A phenylalanine, exposed on a strand among mostly charged and polar neighbors, marked the site for a 77-residue minibinder on the S-Ena type endospore appendage of Bacillaceae. All structures and binding outcomes described here came from calculation rather than experiment.

Target sequence: MSKKKHKKHKKHKKHKSDVSTINKNCGNICGNLQLDNQVPKLDIWEIYHEKDATVFVSVYNSPTSTDSIKVQAFRKDGSSLFFNVPPGNTSSGTVDYAELIRVSRVNQGTIEGRFCLDINFQTNKD

Starting binder: MSPEEELRELLREKKSREEINKVFVKNGVTEETIDVLVEFYPELKKEAPKFLEIAKTEGQPEARAYIFQKIDEIESQ

Folding the sequences together gives this model.
Amino acid sequence: MSKKKHKKHKKHKKHKSDVSTINKNCGNICGNLQLDNQVPKLDIWEIYHEKDATVFVSVYNSPTSTDSIKVQAFRKDGSSLFFNVPPGNTSSGTVDYAELIRVSRVNQGTIEGRFCLDINFQTNKD
Amino acid sequence: MSPEEELRELLREKKSREEINKVFVKNGVTEETIDVLVEFYPELKKEAPKFLEIAKTEGQPEARAYIFQKIDEIESQ
Repeated sequence: MSKKKHKKHKKHKKHKSDVSTINKNCGNICGNLQLDNQVPKLDIWEIYHEKDATVFVSVYNSPTSTDSIKVQAFRKDGSSLFFNVPPGNTSSGTVDYAELIRVSRVNQGTIEGRFCLDINFQTNKD
Repeated sequence: MSPEEELRELLREKKSREEINKVFVKNGVTEETIDVLVEFYPELKKEAPKFLEIAKTEGQPEARAYIFQKIDEIESQ
């Protein structure tokens, strides 16, 4: 009894290219960013095990945003780095021994953006 | 063992930054753990209120990063 009353969509023949052209330079993880007063910062990646990871991080800030994105990367030894991405720009960096990657607003504006991470784990390292 | 005793032992034995940072990750940047740092790095005493303010306003990872930046500055002199 399964009622298979699914509204089948009608067939339509509008075929576009099967190739997705958006995600060409992201390694493992991509996502959208929306930051505002309700969500002023976001941890976009955190290591949950003891392996070492090198992370290439790329962050895009839409020109519709009213603020810059602060990208912070924290390493296992407690050191960190950061960079800001103004509206309309993309910036990227590579982080060795990454522990946590966080994005936040520089001020109190609204952010629309995207991120992509390419994560490379090292095995058999001390 | 308390976090303070653990941190004190790690600092006394000159363990790696990673091992020391794990104590802060597990237990937090607090008055108590900062007091232990000041025992080994007296120059940090004047920075202690700023470590706590950063932890409250920006977050624990940011406080840890600032602490280690200051320790590196001291050790490079």

In the starting model, P61, E62 and A65 of binder helix 5 surrounded that phenylalanine, target F74. Binder helix 2 laid R17, E18 and N21 against the target's K76, D77 and G78. Each mutant was compared with its parent, the best design up to that point.

## Mutant 1: V25N

V25N left predicted binding about the same. The valine, on binder helix 2, had only grazed target E99, so there was probably little to lose. The asparagine could not be placed reliably, and the parent was kept.

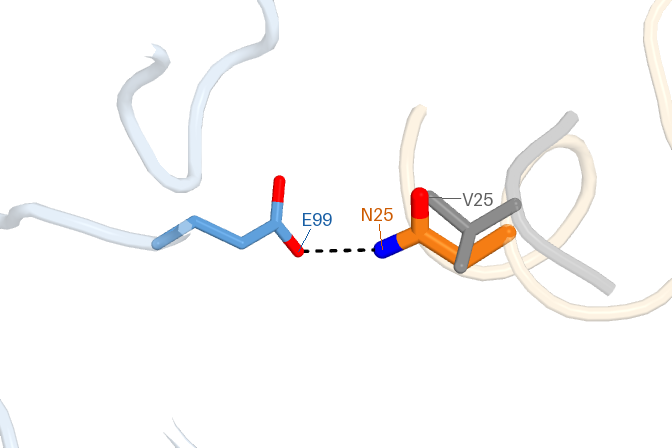
V25N is shown near target E99, with the old side chain gray, the new one orange and target residues blue. Dashes in these pictures mark polar contacts in a single prediction; the description keeps to bonds found in a majority of the models.

## Mutant 2: E18M

E18M was neither favored nor disfavored by the calculation, and was not adopted. On binder helix 2, the glutamate had rested against target K76, whereas methionine lay against target D77 and Y97. The exchange appeared to be an even one.

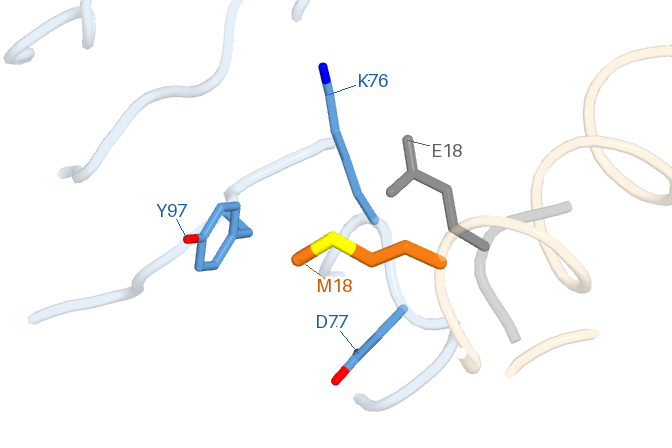
E18M is shown with target K76, D77 and Y97.

## Mutant 3: E18I/N21Y

E18I/N21Y underperformed in silico. Binder N21 had hydrogen-bonded to the backbone of target K76 while fitting against D77 and G78. A bulky tyrosine may have spoiled that fit, but the mutant gave no dependable model, and the isoleucine could also have been responsible.

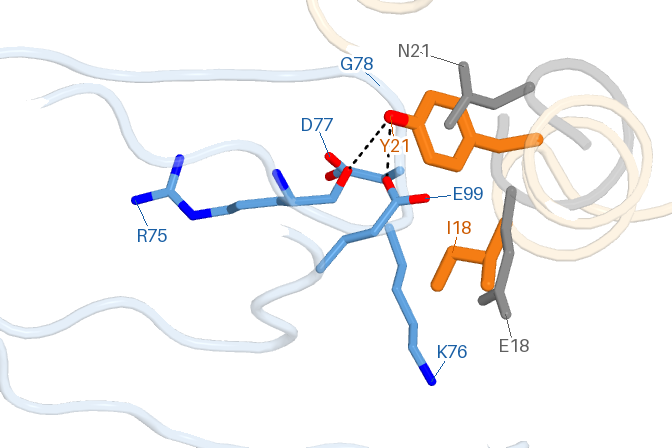
E18I/N21Y is shown with target R75 through G78 and E99.

## Mutant 4: R17L/N21V

With R17L/N21V, the modelled interaction got weaker. Leucine removed the positive charge that binder R17 had held against target D77, and the valine side chain could not hydrogen-bond to the target backbone. Either loss might have mattered, as the new arrangement was uncertain.

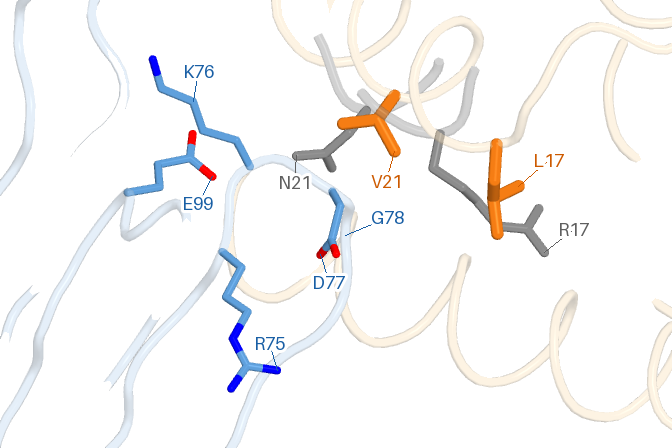
R17L/N21V is shown with target R75 through G78 and E99.

## Mutant 5: E58Y/A65M

E58Y/A65M was a poorer predicted binder. E58, on binder helix 4, had bonded to target K41 through its backbone, which tyrosine could in principle also do. Binder A65 had sat against target F74, where methionine may have lacked room. Without a reliable pose or separate mutants, the cause remained open.

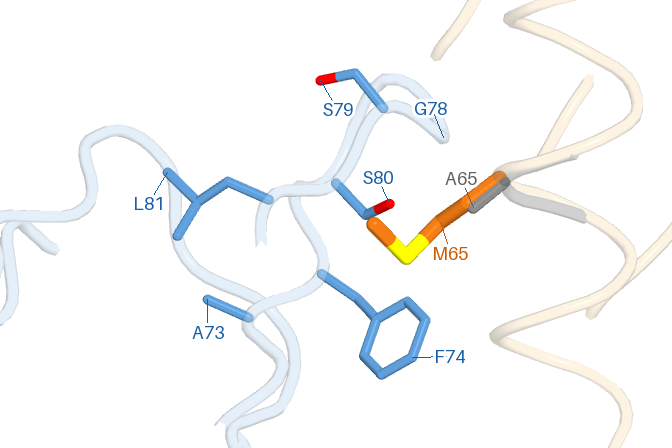
A65M is overlaid on the parent's pose near target F74, G78 and S80.

## Mutant 6: R17N/N21E

The calculation disfavored R17N/N21E. Together the changes removed a positive charge and added a negative one where the binder had met target D77. Repulsion was a plausible explanation, although no clear binding geometry emerged to support it.

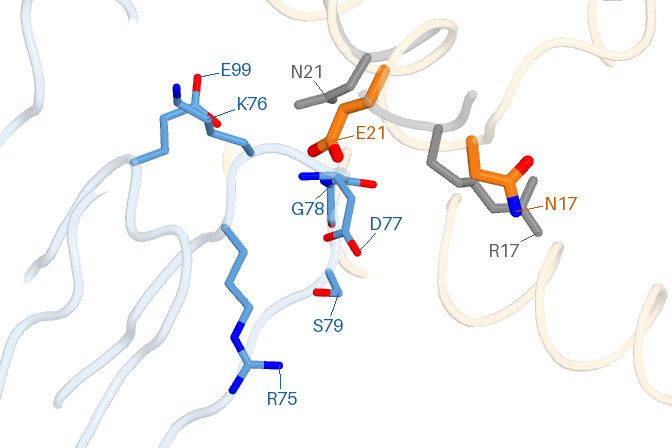
R17N/N21E is overlaid on the parent's pose near target K76, D77 and G78.

## Mutant 7: N21E/R64F

N21E/R64F was predicted to bind more weakly. Glutamate again replaced the binder asparagine that had bonded to the backbone of target K76. R64, on binder helix 5, only brushed target G78 in this parent, but its replacement could have contributed too. Neither new side chain was placed with confidence.

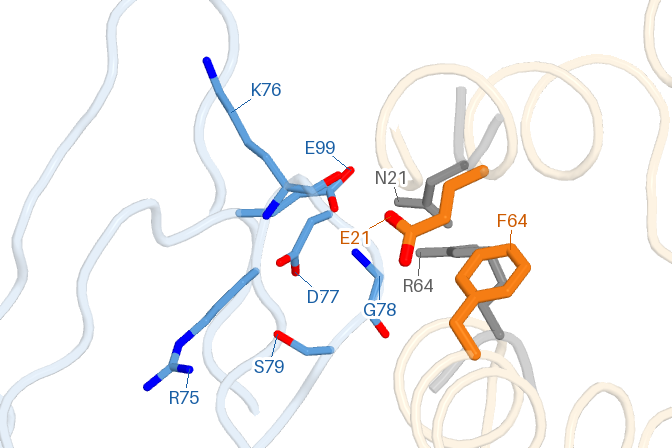
N21E/R64F is overlaid on the parent's pose near target K76, D77, G78 and E99.

## Mutant 8: R17E

R17E alone weakened the modelled interaction. The binder arginine had lain against target D77, so reversing its charge probably set acid against acid, though the mutant's own contacts were unresolved.

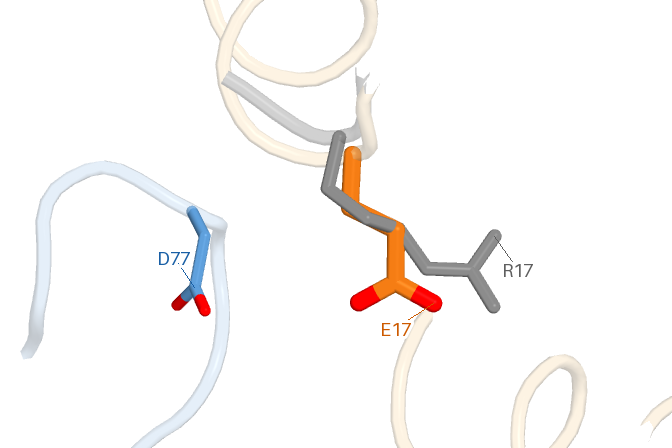
R17E is overlaid on the parent's pose beside target D77.

## Mutant 9: N21H

N21H was predicted to bind more tightly and became the new parent. The binder histidine preserved the hydrogen bond to the backbone of target K76 and the contacts with D77 and G78, and it also pressed against K76 itself. Its compact polar ring apparently added contact surface while doing the asparagine's job.

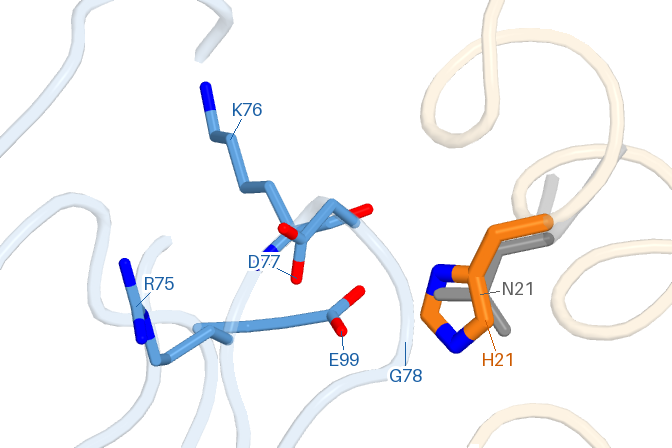
N21H is shown with target R75 through G78 and E99.

## Mutant 10: E18R

E18R outperformed the parent in silico and was carried forward. The binder glutamate had been close to another acid, target D52. Arginine formed a salt bridge with D52 and lay along target K76 and D77, despite the nearby positive charge of K76. Since methionine had earlier removed the acid without benefit, the gain probably came from the new attraction more than from relief of repulsion.

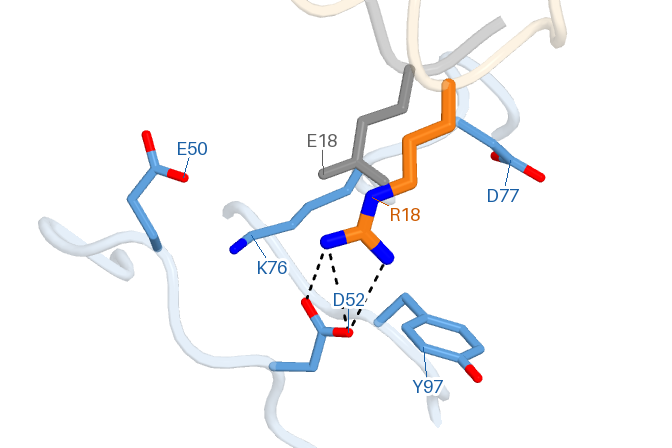
E18R is shown with target E50, D52, K76, D77 and Y97.

## Mutant 11: E62L

E62L made a poorer predicted binder. Leucine maintained the binder's contact with target F74 but gave up the salt bridge to target R102. Even beside an aromatic ring, a hydrophobic side chain seemed unable to repay the loss of that charge pair.

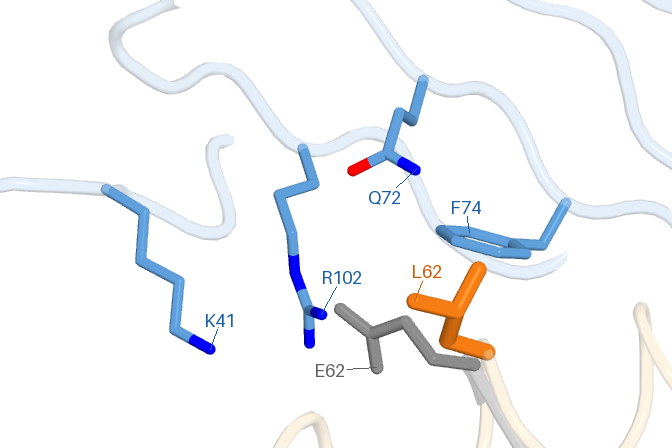
E62L is shown with target K41, Q72, F74 and R102.

## Mutant 12: V25R

V25R made no appreciable difference in silico and was set aside. The binder arginine reached target E99, which valine had scarcely met, and formed a salt bridge with it. The contacts did not explain why this brought no gain.

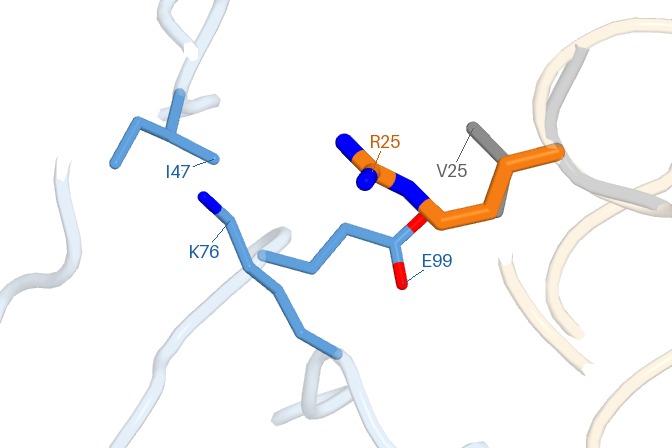
V25R is shown with target I47, K76 and E99.

## Mutant 13: R17Q/R18L

The modelled interaction became much weaker with R17Q/R18L, and no trustworthy pose remained. Leucine could not sustain the salt bridge from binder R18 to target D52. That was the likelier cause, because binder R17 only skimmed target D77 in this parent, but the changes were not tested apart.

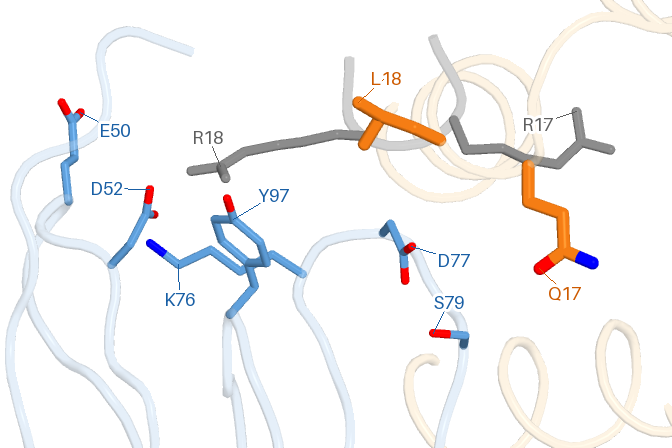
R17Q/R18L is shown with target E50, D52, K76 and D77.

## Mutant 14: K22P/R64V

K22P/R64V was strongly disfavored by the calculation. In the parent, binder K22 formed a salt bridge with target E50, and binder R64 by now formed one with target E99. Both positive charges were removed, and proline may also have distorted helix 2. The resulting model was uncertain, and these effects could not be separated.

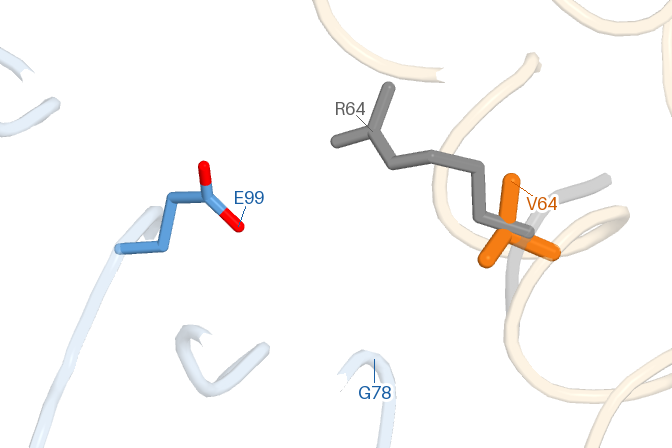
R64V is shown with target G78 and E99.

## Mutant 15: R64H

R64H was predicted to bind far more weakly. Histidine, shorter and mostly uncharged, lost the salt bridge to target E99 and made only glancing contact with target G78. This single change isolated binder position 64 and suggested that the arginine's reach and charge mattered greatly.

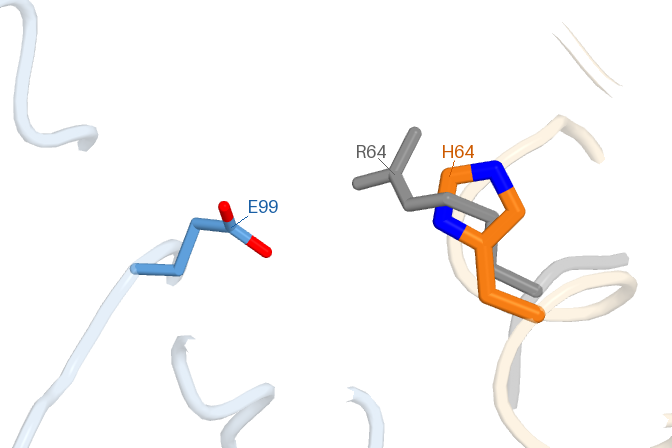
R64H is shown with target E99.

## Mutant 16: E62D/R64Q

E62D/R64Q underperformed by a wide margin in silico. Binder D62 still paired with target R102 but no longer touched F74, while binder Q64 lost the bridge to target E99. Binder H21 also switched its hydrogen bond from the target's K76 backbone to E99. Losing the arginine might have sufficed, judging from R64H, but the shorter acid may have added to the cost.

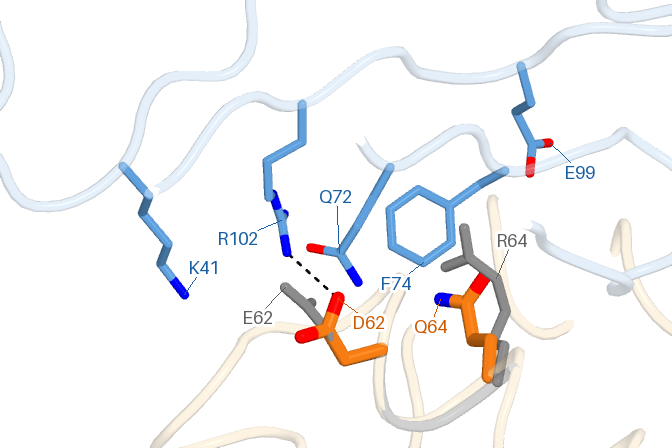
E62D/R64Q is shown with target F74, E99 and R102.

## Mutant 17: R17H/A65S

With R17H/A65S the modelled interaction got stronger, and both changes entered the parent. Binder S65 stayed against target F74 and added a hydrogen bond to target S80. Binder H17, like the arginine before it, hardly reached target D77. The serine hydroxyl offered the more evident explanation, although no mutant tested it alone.

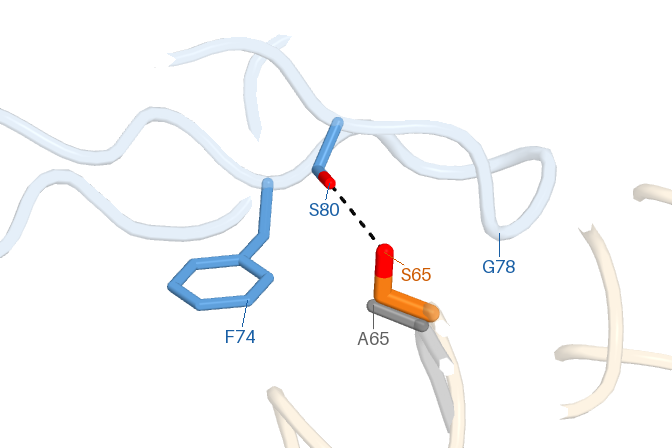
A65S is shown with target F74, G78 and S80.

## Mutant 18: E62K

E62K was a much poorer predicted binder, with no well-defined pose. The binder glutamate had lain against target F74 and paired with R102, which lysine would be expected to repel. This fitted the smaller penalty seen when leucine merely removed the charge.

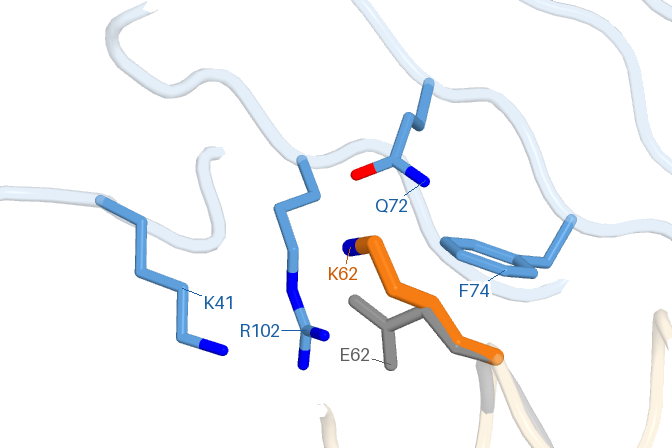
E62K is overlaid on the parent's pose near target K41, Q72, F74 and R102.

## Mutant 19: P61R

P61R weakened predicted binding. The binder arginine retained proline's contacts with target F74 and L100 and gained salt bridges to target E46 and E99. However, it approached the positive target R102, and the backbone hydrogen bond from binder E58 to target K41 disappeared. These costs, perhaps with the loss of proline's rigidity, apparently outweighed the new bridges.

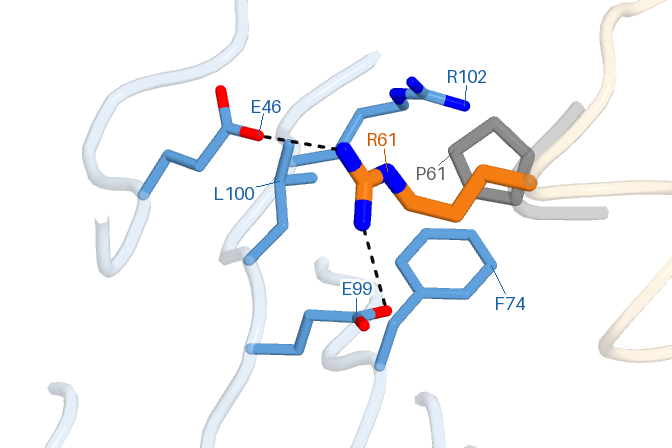
P61R is shown with target E46, F74, E99, L100 and R102.

## The final design

The best design was mutant 17, which carried R17H/E18R/N21H/A65S and was a far better predicted binder than the start, with a confidently modelled interface.

Final binder: MSPEEELRELLREKKSHREIHKVFVKNGVTEETIDVLVEFYPELKKEAPKFLEIAKTEGQPEARSYIFQKIDEIESQ

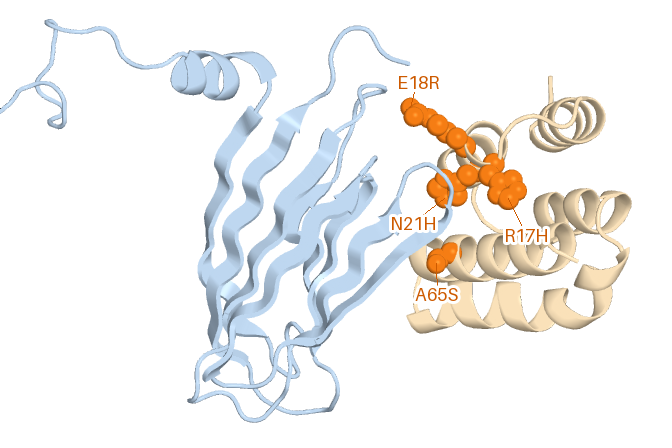
The final complex is shown with the target pale blue, the binder pale orange and the side chains that differ from the start as orange spheres.

## What the predictions favored

On binder helix 5, the predictions favored a close fit around target F74: proline at 61, a glutamate at 62 that both touched the ring and paired with target R102, and a small residue at 65, where serine could bond to target S80. Binder F68 against target G78, never varied, and the backbone bond from binder E58 to target K41 completed this patch.

Elsewhere they favored long, positive binder side chains facing target acids, particularly R18 opposite D52 and R64 opposite E99. Binder K22 paired similarly with target E50 but was never changed alone. At binder position 21 they preferred histidine, which combined a bond to the target backbone with close packing.

The calculation disfavored an acid at binder position 17, a neutral or positive residue at 62, arginine at 61, and every mutant that replaced R64. Additional salt bridges, as at binder positions 25 and 61, were not enough to improve predicted binding. The favored mutants added contacts while preserving those already in place.